The target is a DUF1878 domain-containing protein from Bacillota.

Target sequence: MLINEEQNETINFHLQLLSRTIDMNRFPFTKLVIEKNITKSDYEKLFNMLNELERQYKKQKEEGFLDFSSLLVQFAGMLNERFEPTTLVYALKKEGYYPSLMSEFIKILES

Starting minibinder sequence: MEILRRLRRRVIRAVKEGKRRELAKLVVKMRDEAYEELQEAETEDELRKIMLIEEMANYVEKMYAEGDLDPDKGARKLRRILARV

Here is the predicted structure of the unmutated complex.
Amino acid sequence: MLINEEQNETINFHLQLLSRTIDMNRFPFTKLVIEKNITKSDYEKLFNMLNELERQYKKQKEEGFLDFSSLLVQFAGMLNERFEPTTLVYALKKEGYYPSLMSEFIKILES
Amino acid sequence: MEILRRLRRRVIRAVKEGKRRELAKLVVKMRDEAYEELQEAETEDELRKIMLIEEMANYVEKMYAEGDLDPDKGARKLRRILARV
Repeated sequence: MLINEEQNETINFHLQLLSRTIDMNRFPFTKLVIEKNITKSDYEKLFNMLNELERQYKKQKEEGFLDFSSLLVQFAGMLNERFEPTTLVYALKKEGYYPSLMSEFIKILES
Repeated sequence: MEILRRLRRRVIRAVKEGKRRELAKLVVKMRDEAYEELQEAETEDELRKIMLIEEMANYVEKMYAEGDLDPDKGARKLRRILARV
């Protein structure tokens, strides 16, 4: 990294200004990523894991499964303390990521 | 330490009663709690509490993966995890 400390402080200040001017409550998953300083690498790992869960979900649904508790358990165990699982489920749902799978997870969490 | 005891009781009850959905909700709750505690953990006792929560979650997740929800075996194992507190 060749950005000096002053350039880094300026970038961070500009990001703070953008954060204050955008209604981030409309984008709770994006807000989590920014506020928890999630790296691009961890972001990509998260979506790789979510894509695999979605694949399993579609297969299980086609096979006639009605209970997706096993997928929720896998989801929670794969986050490795990077996210609070409940917060992440609602954030992903709000921004439209994996809407059917997240709906199933929410049904379990709210039951 | 009260919250750990409540979590243990609920997990043991759900295992004994074969309540898969309740058990899945409890896994999420255990992972939520471990996350929250890790953000502010400063002492060895606090870290030990987190480790115990994670051990309970890991055991339940293992039971899901293996499809083995033997109530008596599960209850005995979970009691041992917390007995070391």

All structures and binding outcomes here are computed predictions, not measurements.

Does V28I/D32V, in the binder's second helix, affect how it binds the target?

Result: It seems to: predicted binding weakens, so the starting design remains the template, the best design so far. I28 keeps valine's contacts with target L72 and L109, but V32 cannot make aspartate's hydrogen bonds to target T86, and binder R31 and E36 also lose contacts. Either replacement could be responsible.

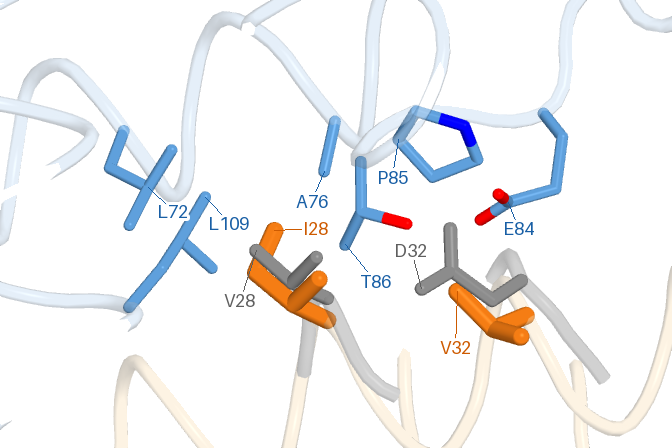
V28I/D32V, with old side chains gray, new ones orange, and target residues including L72, T86 and L109 blue. The close-ups each come from a single predicted structure, whose polar contacts are dashed; only those that persist from model to model count as bonds in the text.

Does E36D/L38R compromise recognition of the target?

Result: No, predicted recognition improves, and this mutant becomes the template. In helix 2, L38 only grazes target E81, whereas arginine forms a salt bridge with it. The shorter D36 stops pressing against target E84, though their negative charges remain close. Better charge matching is a likely reason, but neither replacement is tested alone.

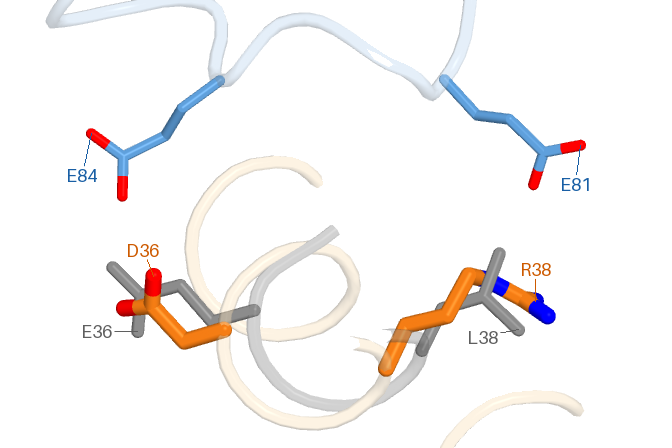
E36D/L38R beside target E81 and E84.

Does A24T strengthen binding to the target?

Result: No, modelled binding gets weaker. This helix 2 alanine rests on target S69, and threonine reaches L72 and V73 as well. Despite the added contact, a branched, polar side chain may fit poorly against these hydrophobic residues.

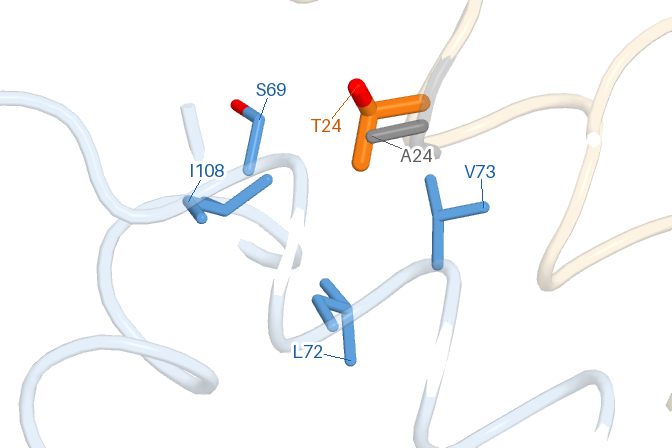
A24T with target S69, L72, V73 and I108.

Does D36R make a difference to binding?

Result: Apparently so: predicted binding improves, and R36 joins the template. Arginine turns a like-charge pairing with target E84 into a salt bridge, which probably outweighs the contacts lost by binder K25 and R31.

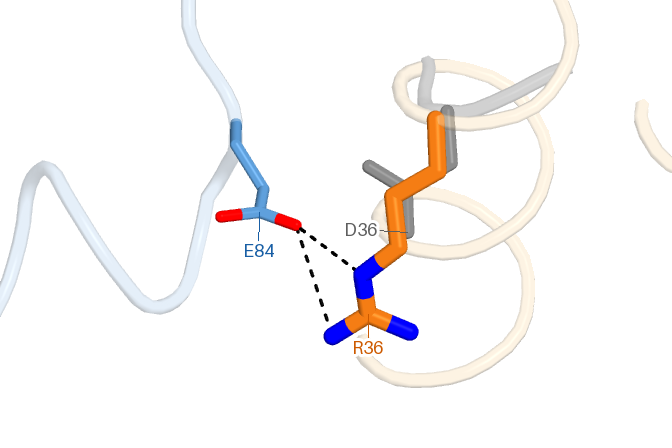
D36R beside target E84.

Does R20V impair recognition of the target?

Result: Yes, recognition is predicted to suffer. Both side chains, on helix 2, merely brush target S69, and binder K25 and R31 actually regain contacts. The contacts do not explain the decline.

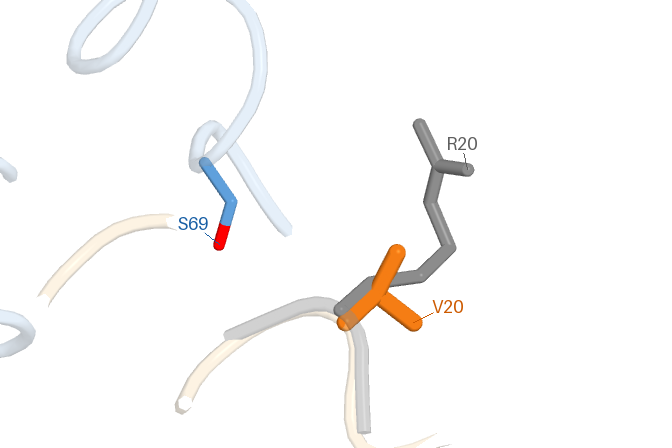
R20V near target S69.

Does R21E tighten binding?

Result: No, computed binding stays about the same, and the template is kept. Glutamate trades a salt bridge with target D67 for a like-charge pairing, while gaining contact with target I108. That bridge from helix 2 appears dispensable.

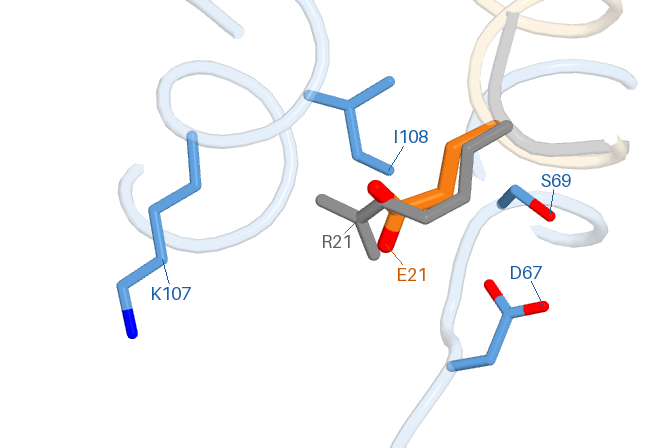
R21E with target D67, S69, K107 and I108.

Does D32L affect how the binder holds the target?

Result: It seems to: the prediction is far worse. Aspartate hydrogen-bonds to target T86, including its backbone, which leucine's side chain cannot do. The mutant has no reliably modelled position on the target, however, so the cause is uncertain.

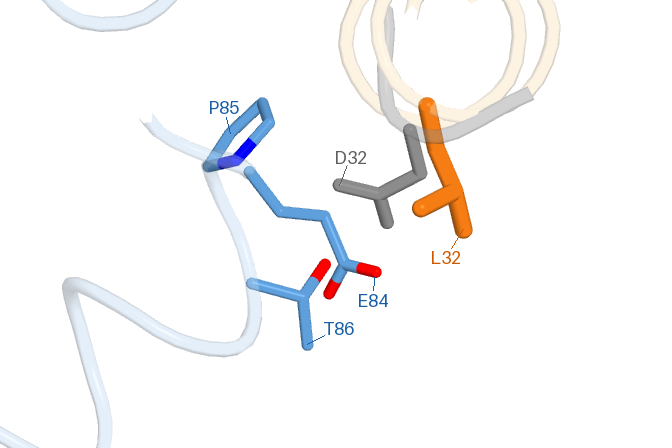
D32L with target E84, P85 and T86.

Does E61G compromise recognition?

Result: No, predicted recognition improves greatly, and G61 is carried forward in the template. The helix 3 glutamate lies against hydrophobic target V73, whereas glycine hardly meets the target. Binder L23 now reaches V73, binder A24 meets target L72, and binder R21 hydrogen-bonds to target S111, although binder K25 leaves target L109. Removing a long, charged side chain may let the surfaces settle closer together.

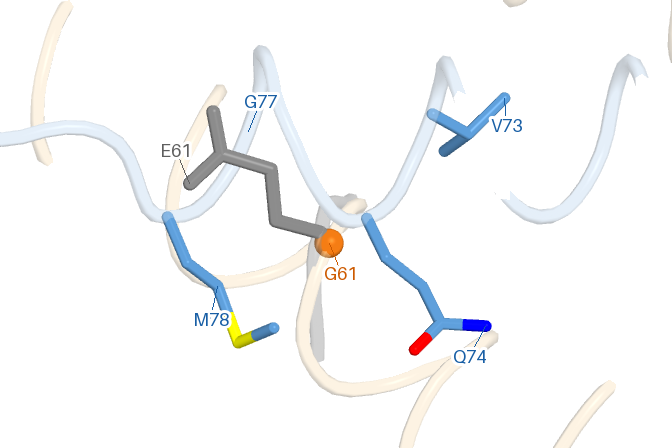
E61G, with the old binder laid onto the new pose, near target V73, Q74, G77 and M78.

Does R21Y/V27L strengthen binding?

Result: No, expected binding is little changed, and neither replacement is kept. Y21 gives up the salt bridge to target D67 but retains contact with I108 and S111, while binder R20 takes over the bridge. Further along helix 2, L27 spreads from target A76 onto V73 and G77, as binder V28 and D32 lose some packing. Gains and losses may cancel.

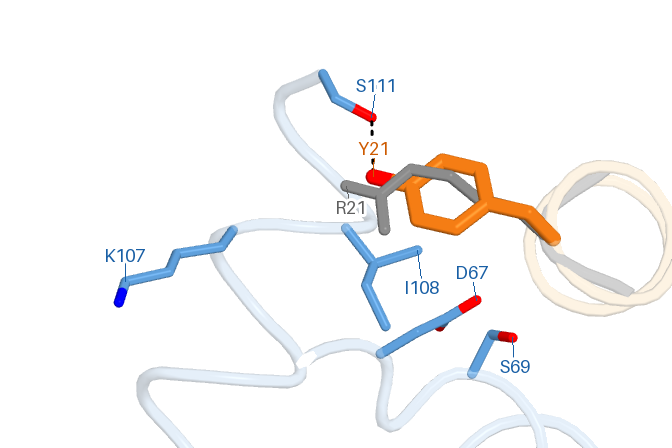
R21Y with target D67, S69, I108 and S111.

Does D32N alter binding?

Result: It doesn't appear to in the prediction, so the template keeps D32. Asparagine has nearly the same shape and preserves the hydrogen bonds to target T86. Removing the negative charge beside target E84 brings no evident benefit here.

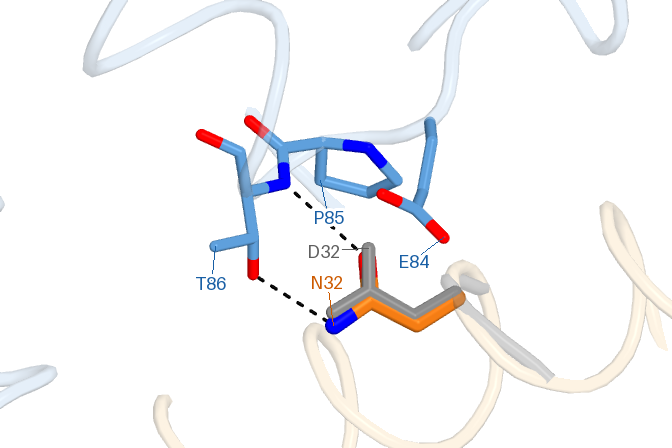
D32N with target E84, P85 and T86.

Does Y35Q harm recognition of the target?

Result: No, modelled recognition is about the same, and the template stands. Glutamine loses tyrosine's hydrogen bond to target K36 but makes one to the backbone of target R82, still lying along R82, F83 and E84. This helix 2 position seems not to need an aromatic ring.

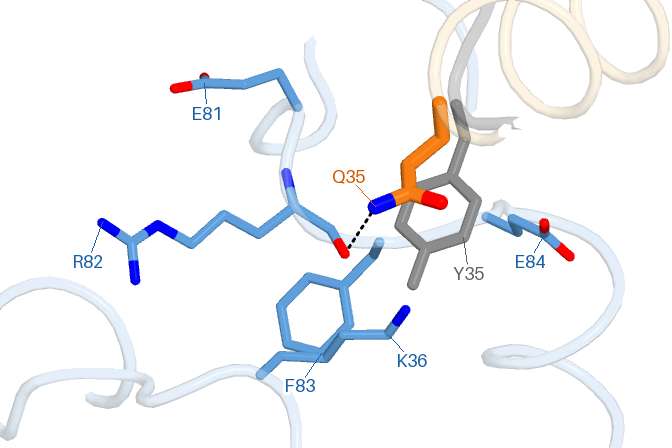
Y35Q with target K36, R82, F83 and E84.

Does R21N/A57P make binding stronger?

Result: No, predicted binding is much weaker. N21 loses arginine's hold on target D67, I108 and S111. P57 gains contact with target A76 and G77, while binder L23, V27 and V28 lose contacts with target V73 or A76. Proline may distort helix 3 and disturb the neighbouring packing, but its effect is not separated from that of N21.

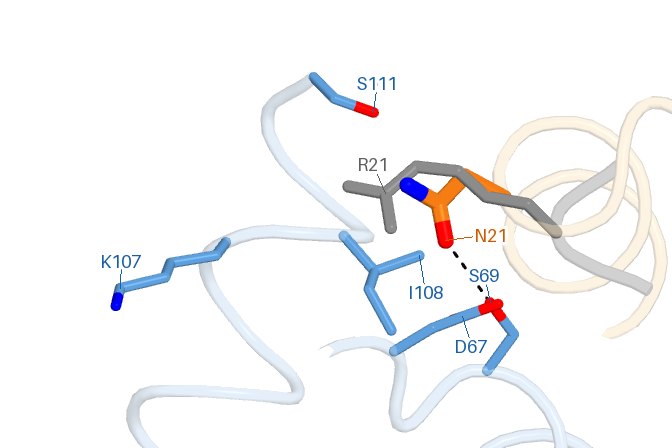
R21N with target D67, S69, I108 and S111.

Does D32Y change how the binder binds?

Result: Seemingly not: computed binding is similar, and the template is unchanged. Tyrosine rests on target E84 without the hydrogen bonds to target T86, and binder R36 loses its salt bridge. Those hydrogen bonds therefore look nonessential, and their loss alone cannot explain why leucine fares so poorly.

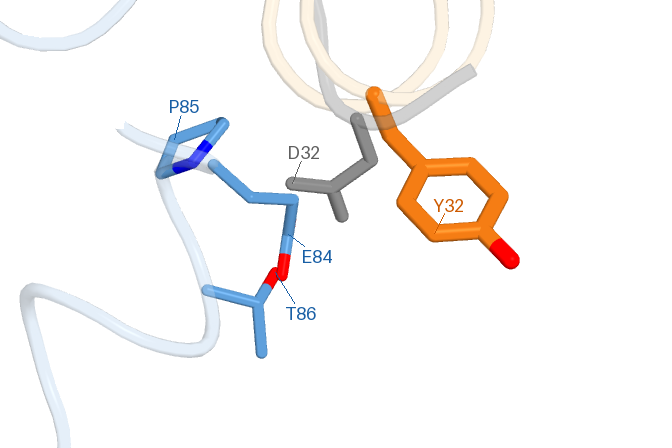
D32Y with target E84, P85 and T86.

Does R21I compromise recognition?

Result: No, predicted recognition is essentially unaffected, and R21 stays. Isoleucine replaces arginine's polar bonds with packing against target D67 and S69, while binder R20 gains contact with target S69 and S70, possibly compensating.

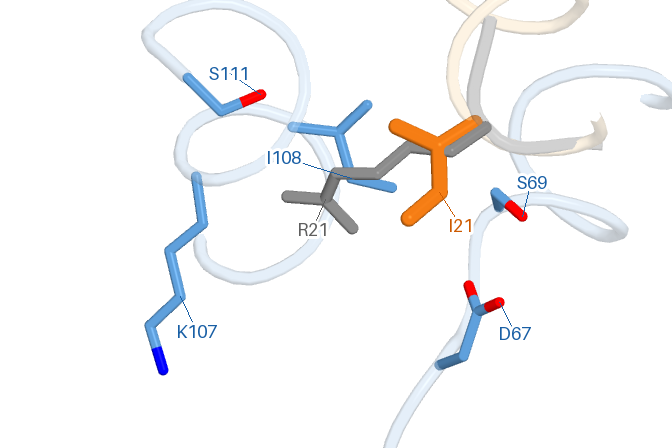
R21I with target D67, S69, I108 and S111.

Does V60W improve binding?

Result: No, modelled binding weakens sharply. Either side chain on helix 3 only skims target V73, yet binder R21 loses its hydrogen bond to target S111, and binder V28 and D32 leave target P85. The large ring may act indirectly by shifting the binder's helices.

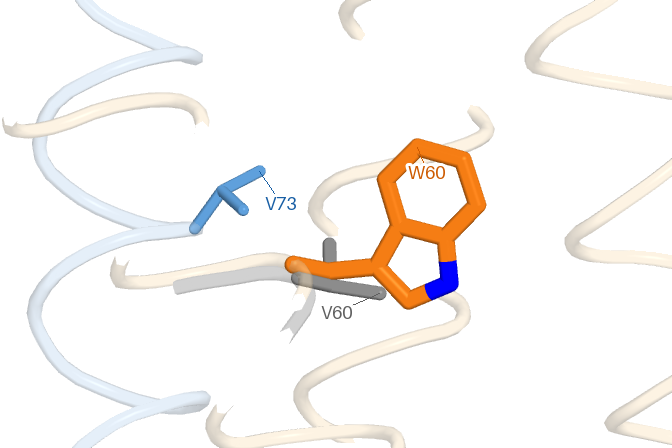
V60W near target V73.

Does N58E have an effect on binding?

Result: No clear effect is predicted, and the template keeps N58. This helix 3 position hydrogen-bonds to target G77 backbone to backbone, and both residues make that bond, which probably explains the tolerance.

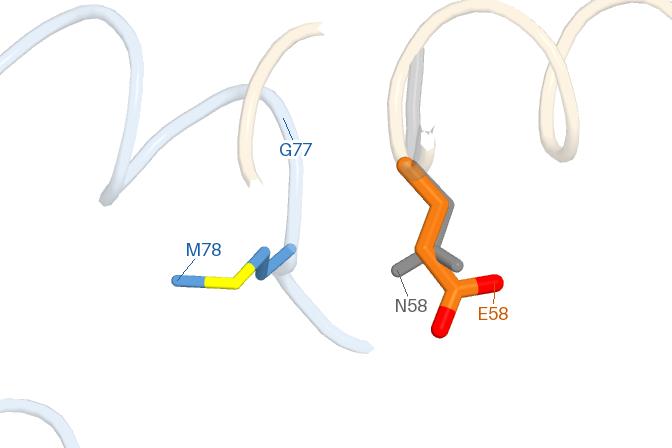
N58E with target G77 and M78.

Does L23I impair recognition?

Result: No, computed recognition holds steady, and L23 is retained. Isoleucine sits against target V73 as leucine does, offering a hydrophobic side chain of the same size from helix 2.

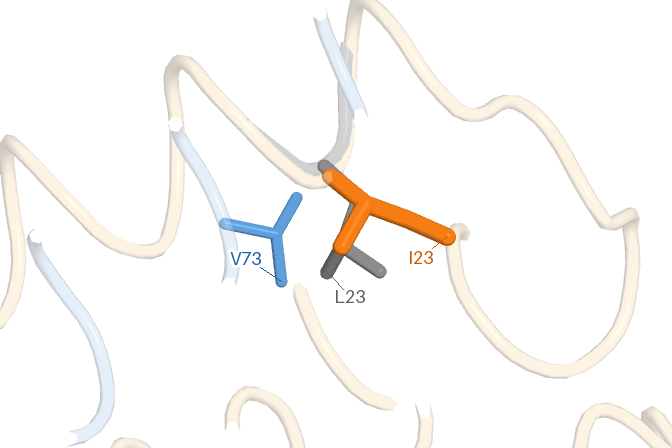
L23I beside target V73.

Does L23W strengthen binding to the target?

Result: No, binding is expected to be far weaker. Tryptophan makes little of leucine's contact with target V73. Binder V28 and D32 also part from target P85, and binder K62 from target M78, suggesting that the ring is too bulky for this fit.

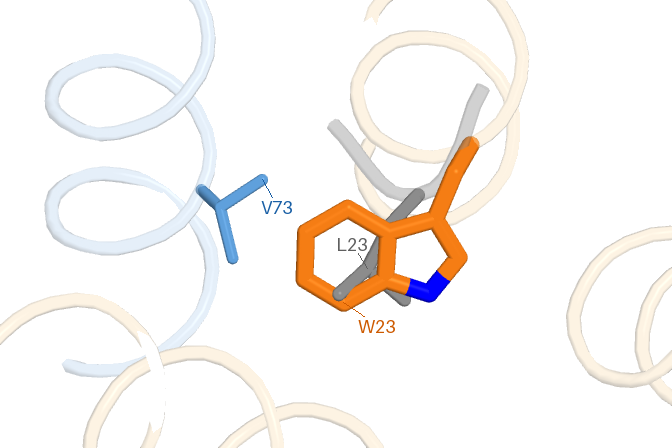
L23W beside target V73.

The best design overall carries E36R/L38R/E61G and is predicted to bind far better than the starting design.

Its sequence: MEILRRLRRRVIRAVKEGKRRELAKLVVKMRDEAYRERQEAETEDELRKIMLIEEMANYVGKMYAEGDLDPDKGARKLRRILARV

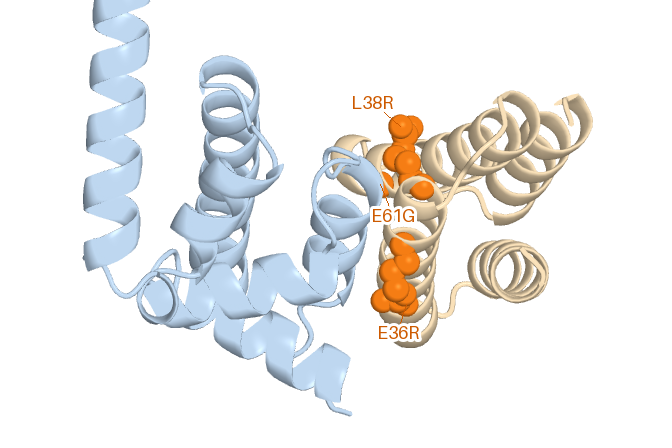
The whole final complex, with the target pale blue, the binder pale orange, and side chains that differ from the start as orange spheres.

What does this target want from a binder?

The predictions favor a close-fitting hydrophobic centre, with binder L23, A24, V27 and V28 covering target L72, V73, A76, P85 and L109, and Y64 adding packing from helix 3. They favor leucine or isoleucine at 23, alanine over threonine at 24 and, most strongly, glycine over glutamate at 61. Near the target's acidic E84 and E81, they favor arginine at binder position 36 and perhaps at 38, which is tested only in a pair and ends up touching E81 without a salt bridge.

Around this centre there is more freedom. Binder position 35 accepts tyrosine or glutamine, 58 asparagine or glutamate, and 21 several unlike side chains. Position 32 accepts aspartate, asparagine or tyrosine, all of which carry a polar group, but not leucine. The predictions also argue against tryptophan at 23 or 60, valine at 20, and the pairs V28I/D32V and R21N/A57P.